# Side-chain replacements in a minibinder against a DUF86 protein

The target was a DUF86 domain-containing protein from Propionibacteriales.

Target sequence: MRRPEYLYVHEMRAAAARIVDIVGASDLQEPERERDRVDALLWNYTVLGEAAASLSQEFREQHAGIVWRRPIGLRNRIVHGYWSIDTEILIVTAKNDLPGLLEQLDELLICLEQDP

Starting binder sequence: SSEEEQEEYRKLFEELRREMREKLYEALEAGDFAGYAELREKRQVAFSLFFKLNRKGYSAEEIYEIIKPLIQ

This is the structural model for those sequences.
């Protein structure tokens, strides 16, 4: 099943999972690795939000249990001013919000695979 | 100025993202799933490097010259 919604939701899930992995693999003893970590976070949050923005408003309304505006809003902040993004926001979002989002995306992918 | 430099980085970031989206879309339309996966990996490497070069003080022109070959 290769519907556009499936592709975008799958990309969201992949990006969100990568963000959680990056935050969970913190190397506090290696400052240069911490900076590389932030670079990777910025990019994966961009992917997450752009995939969410690619879904139609109708699709997002059909699945309003997901707070679509949050990943889209964070992406907008990054693409317009990544040099000023507070890295604590990236880390806190990954720890507090993304595990729940991942569960929702997994359920949605199952739904999309069953519904042609 | 600083605002002018920030605008240059923003425009470059948008341009490179648009170019990569077009390549990914073309691969997908062609059914080239292996090429699509390869392009996604190139995208990950290139844009992580984009942020690193920007953080290290490279100019937008310098970043363009380094990144453009990686995403072609």
């Amino acid at each position: 099943m290769r519907r556009p919604e499936y592709l975008y939701v799958h990309e969201m899930r992949a990006a969100a999972a990568r963000i959680v992995d990056i935050v969970g693999a913190s190397d506090l003893q290696e400052p240069e690795r911490e900076r590389d970590r932030v670079d990777a976070l910025l990019w994966n949050y961009t992917v997450l939000g752009e995939a969410a923005a690619s879904l139609s408003q109708e699709f997002r309304e059909q699945h309003a249990g997901i707070v679509w505006r949050r990943p889209i809003g964070l992406r907008n902040r990054i693409v317009h001013g990544y040099w000023s993004i507070d890295t604590e926001i990236l880390i806190v979002t990954a720890k507090n919000d993304l595990p729940g989002l991942l569960e929702q995306l997994d359920e949605l992918l199952i739904c999309l695979e069953q519904d042609p | 100025s600083s605002e002018e430099e920030q605008e240059e980085y923003r425009k470059l970031f948008e341009e490179l993202r648009r170019e990569m989206r077009e390549k990914l879309y073309e691969a997908l339309e062609a059914g080239d799933f292996a090429g699509y996966a390869e392009l996604r990996e190139k995208r990950q490497v290139a844009f992580s490097l984009f942020f690193k070069l920007n953080r290290k003080g490279y100019s937008a022109e310098e970043i363009y010259e380094i990144i453009k070959p990686l995403i072609q």

All structures and binding outcomes were predicted from modelled complexes, and none was measured.

## Step 1. Positions 17, 40 and 44

Relative to the starting design, replacing R with Y at position 17, R with L at 40 and Q with H at 44 gave a far poorer predicted binder. Binder R17 and R40 had formed salt bridges with target E50 and E11, respectively, while Q44 only grazed the target. The variant could not be placed reliably. Losing the charge pairs was a plausible cause, although no replacement was tested alone.

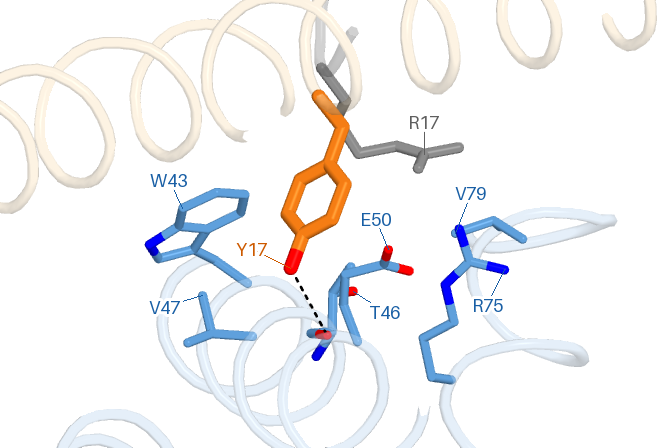
R to Y at position 17, with the old side chain gray, the new one orange, and target residues, including W43, E50 and V79, blue. Dashes in these pictures mark polar contacts in a single prediction; a bond that most other predictions lack is treated as absent in the text.

## Step 2. Positions 13 and 43

The variant with F to V at position 13 and R to Q at 43 was predicted to bind more weakly. Binder F13 had rested against target W43, V79 and Y82, but the smaller valine scarcely reached V79. Glutamine lost binder R43's salt bridge to target E11 and most of its contact with target W43. Binder R40 also lost E11, and new contacts from M20 and Q44 to target W43 apparently did not compensate.

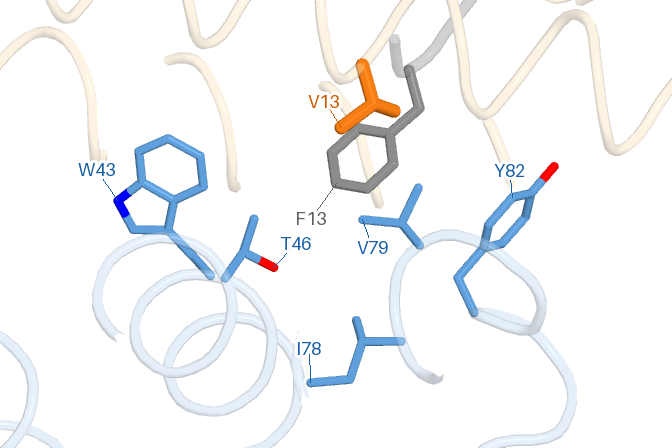
F to V at position 13, with target W43, V79 and Y82.

## Step 3. Position 47

With F to D at position 47, predicted binding was greatly diminished. Binder F47, in the second helix, had lain against target W43, and no dependable arrangement emerged for the variant. Aspartate probably failed because it put a small, charged group where an aromatic ring had covered the tryptophan.

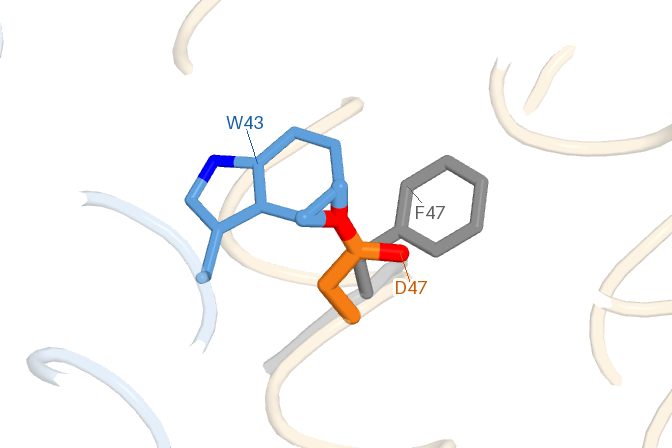
F to D at position 47, with target W43.

## Step 4. Position 21

The complex bearing R to F at position 21 was predicted to be looser than that of the best design so far. Binder R21, in the first helix, had paired with target E50. Phenylalanine still touched that glutamate but could not balance its charge, and the bridge from binder R40 to target E11 disappeared too. Contact alone seemed a poor substitute for charge pairing.

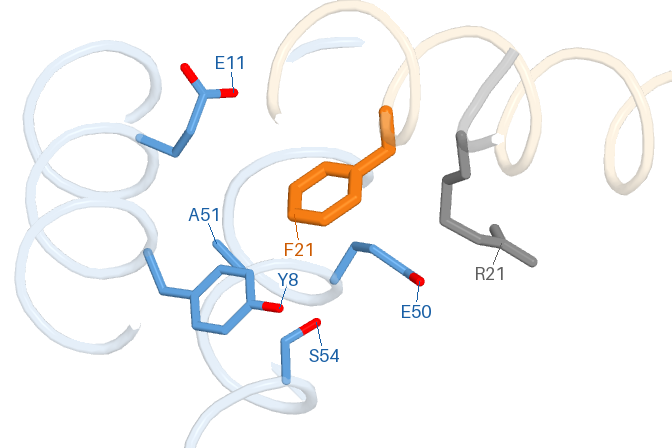
R to F at position 21, with target E11 and E50.

## Step 5. Positions 10, 13 and 44

Together, R to Q at position 10, F to L at 13 and Q to K at 44 made a much poorer predicted binder. Binder R10 had leaned on target H80, and F13 on the hydrophobic patch around V79. Lysine at 44 may have been repelled by nearby target R18, but without a trustworthy model the effects could not be separated.

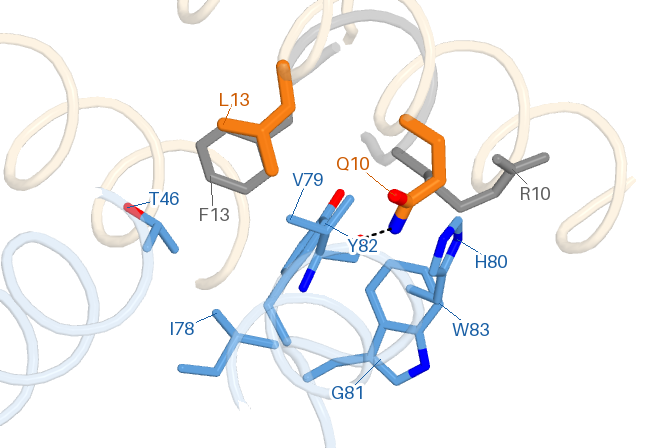
R to Q at position 10 and F to L at 13, with target V79, H80 and Y82.

## Step 6. Positions 47, 50 and 51

The variant carrying F to W at position 47, F to Y at 50 and F to L at 51 was expected to bind far more weakly. Binder F47 had met target W43, F50 had met Y82, and F51 had nestled among D39, L42, W43 and Y82. No convincing complex emerged despite the conservative replacements, suggesting that shape mattered here as well as hydrophobicity.

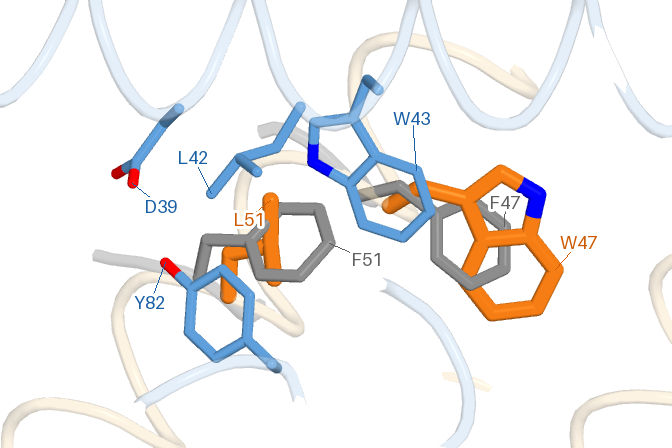
F to L at position 51 and F to W at 47, with target D39, L42, W43 and Y82.

## Step 7. Positions 47 and 50

With F to I at position 47 and F to Y at 50, computed binding fell sharply, and the binder's placement was again uncertain. Branched isoleucine may have covered target W43 less well than a flat ring. Alternatively, the added hydroxyl at binder position 50, shared with step 6, may have fitted badly beside target Y82.

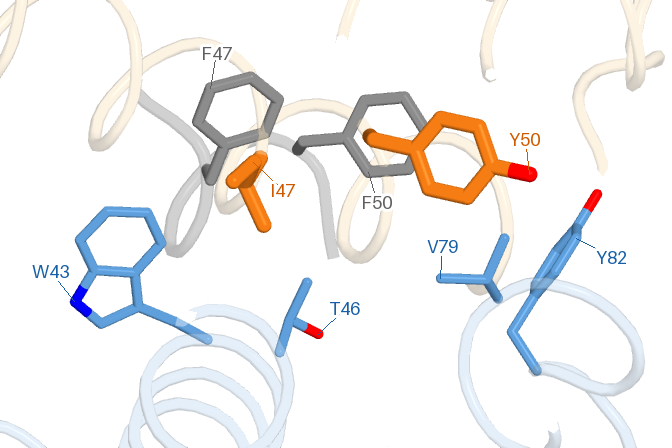
F to I at position 47 and F to Y at 50, with target W43 and Y82.

## Step 8. Position 43

The complex bearing R to W at position 43 was predicted to be much looser. Binder R43 had both paired with target E11 and lain along target W43. Tryptophan offered rigid bulk without charge, which probably suited this site badly, although no reliable geometry was obtained. The starting design remained the best so far.

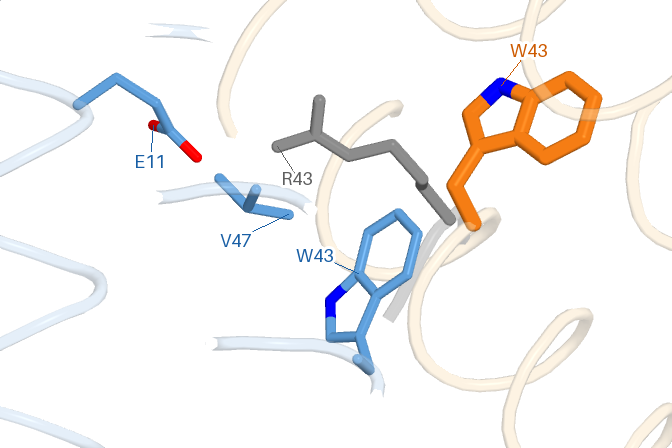
R to W at binder position 43, with target E11, W43 and V47.

## Step 9. Position 33

Relative to the best design so far, F to P at position 33 made a better predicted binder and was carried forward. Neither residue, in the binder's second helix, touched the target consistently. Elsewhere, binder E29 reached target R2, Y36 hydrogen-bonded to target H10 and F51 met target I78, while F13 lost target W43. Proline may have adjusted the helix, but the contacts gave no direct explanation.

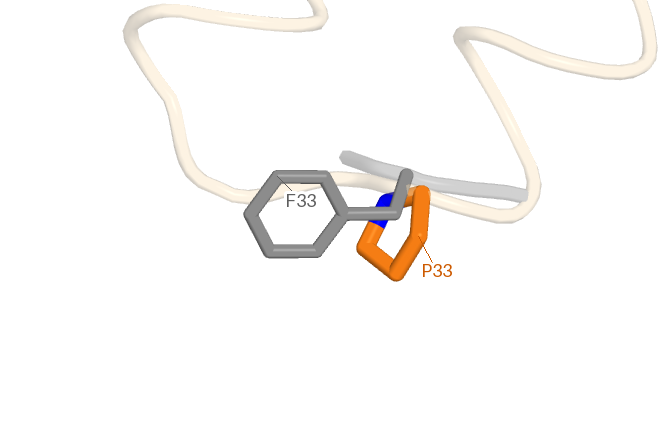
F to P at position 33, with the old binder overlaid on the new pose and no target residue near enough to draw.

## Step 10. Positions 14, 44 and 54

All told, the variant with E to T at position 14, Q to D at 44 and N to H at 54 was predicted to bind far more strongly, and all three replacements were kept. Binder Q44 had hydrogen-bonded to target N44, whereas the shorter aspartate settled against target W43 and hydrogen-bonded to it, presumably through the indole NH. Binder H54 preserved asparagine's hydrogen bond and packing with target Y82, and its ring also reached W83. T14, like the glutamate before it, was peripheral.

Binder Q6 and R10 gained contact with target W83 and F13 regained W43, while some contacts with target R2, L7 and H10 lapsed. Fuller engagement of the target's tryptophans plausibly explained the gain, though no single replacement could be credited.

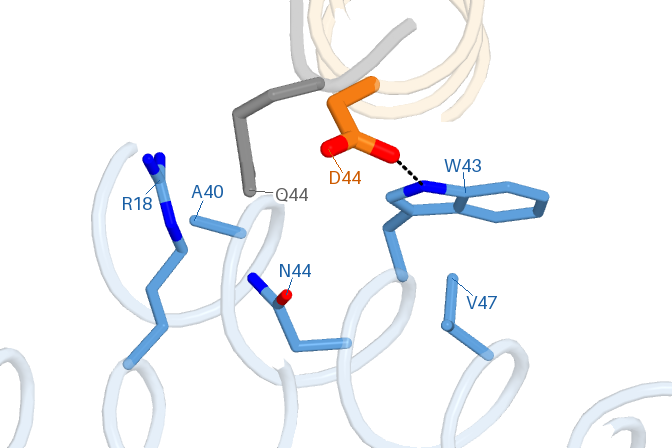
Q to D at position 44, with target R18, W43 and N44.

## Step 11. Positions 43, 50 and 54

With R to L at position 43, F to V at 50 and H to F at 54, predicted binding was greatly diminished. Leucine lost the bridge to target E11, and valine no longer reached Y82. Phenylalanine still touched target Y82 and W83 but lacked histidine's hydrogen bond. The binder shifted, and its R17 paired with target E11, apparently without making up the losses.

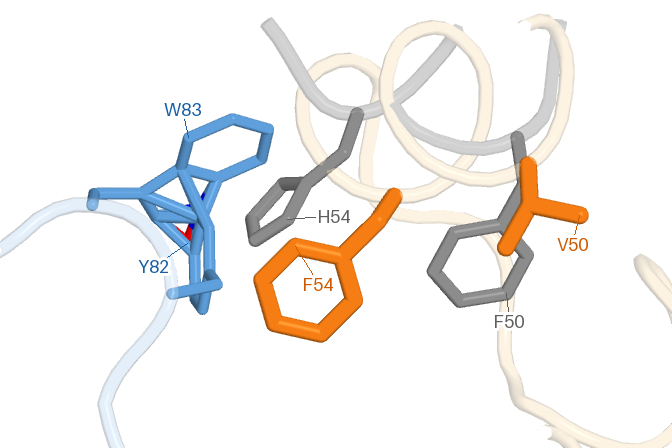
H to F at position 54 and F to V at 50, with target Y82 and W83.

## Step 12. Positions 1 and 6

The complex bearing S to M at position 1 and Q to K at 6 was predicted to be tighter, and this variant became the best design so far. The binder's terminal serine had made no lasting contact, whereas methionine lay against target W83. Lysine maintained glutamine's contact with the same ring. Added hydrophobic cover for W83 was a reasonable explanation, although lysine may also have contributed.

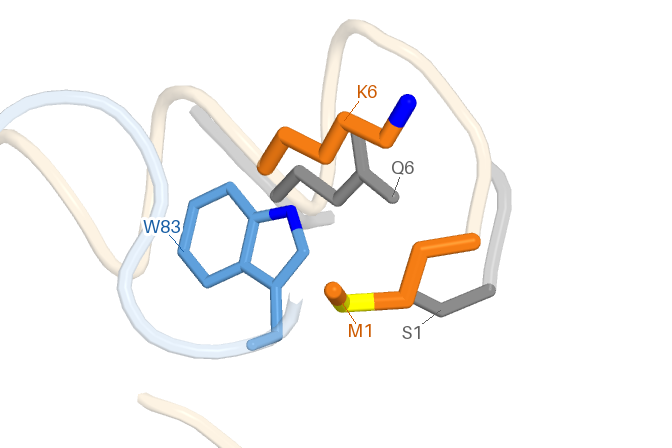
Q to K at position 6 and S to M at 1, with target W83.

## Step 13. Positions 1 and 44

Relative to the best design so far, M to L at position 1 and D to Q at 44 made a poorer predicted binder. Leucine still covered target W83, but glutamine gave up target W43 for hydrogen bonds to R18 and N44. This agreed with step 10 in suggesting that W43 was the more valuable partner, though an effect of leucine could not be excluded.

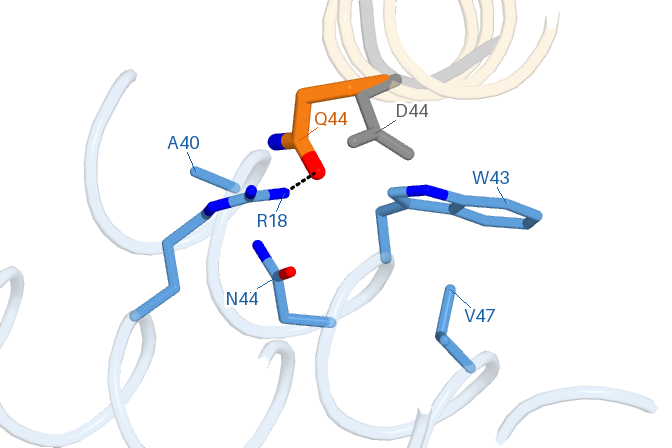
D to Q at position 44, with target R18, W43 and N44.

## Step 14. Positions 52 and 54

The variant with K to Y at position 52 and H to W at 54 was expected to bind more weakly. Binder K52 had formed a salt bridge with target D36, which tyrosine merely brushed. Tryptophan stayed against target Y82 and W83 but lost the hydrogen bond to Y82. Either missing polar interaction could have accounted for the decline.

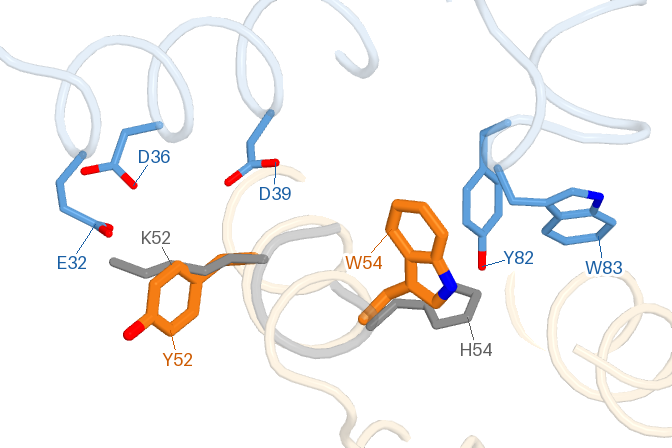
H to W at position 54 and K to Y at 52, with target D36, Y82 and W83.

## Step 15. Positions 6, 44 and 55

With K to G at position 6, D to E at 44 and R to Q at 55, computed binding was diminished. Glycine left little contact with target W83. Glutamate gained a salt bridge to target R18 but lost the hydrogen bond to W43. Glutamine hydrogen-bonded to target R35, removing a like-charge encounter, yet surrendered the bridges to E32, D36 and D39. Binder K56 lost target E32 as well. The losses seemingly outweighed the gains.

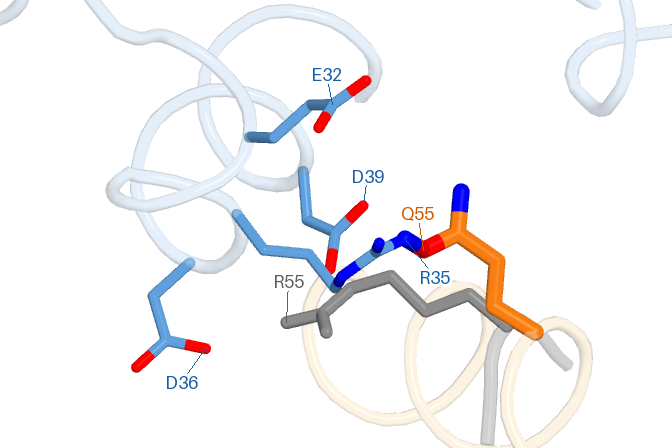
R to Q at position 55, with target E32, R35, D36 and D39.

## Step 16. Positions 13, 50 and 51

The complex bearing F to H at position 13, F to I at 50 and F to Y at 51 was predicted to be looser. Histidine retained target W43 but lost V79 and Y82, and isoleucine, like valine earlier, fell out of contact with Y82. Tyrosine kept the partners of binder F51, although R55 lost its bridges to target E32 and D36. Thinner hydrophobic packing probably contributed.

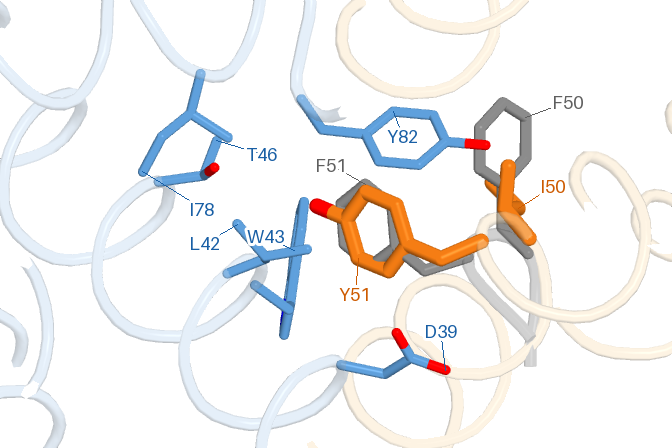
F to Y at position 51 and F to I at 50, with target L42, W43 and Y82.

## The final design and what the target wanted

The best design overall came from step 12 and was predicted to bind far better than the start. It carried S to M at position 1, Q to K at 6, E to T at 14, F to P at 33, Q to D at 44 and N to H at 54.

Final binder sequence: MSEEEKEEYRKLFTELRREMREKLYEALEAGDPAGYAELREKRDVAFSLFFKLHRKGYSAEEIYEIIKPLIQ

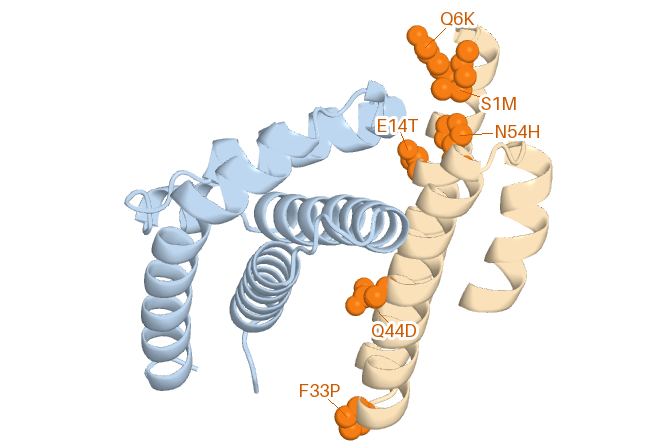
The final complex, with the target pale blue, the binder pale orange and side chains that differ from the start as orange spheres.

The predictions favored close coverage of target W43, Y82 and W83. Binder phenylalanines at 13, 47, 50 and 51 formed the core, with only F47 tested alone. Beside them, the favored designs combined packing with hydrogen bonding, from binder D44 to target W43 and from H54 to Y82, while long side chains at 1 and 6 covered W83. Proline at 33 helped, apparently indirectly.

Around this core, the predictions favored positive binder residues facing target acids: R17 and R21 opposite E50, R40 and R43 opposite E11, and K52, R55 and K56 opposite the patch of E32, D36 and D39. They disfavored variants that neutralized these charges, reshaped the core phenylalanines, put an acid at 47, or traded the hydrogen bonds to target W43 and Y82 for larger side chains.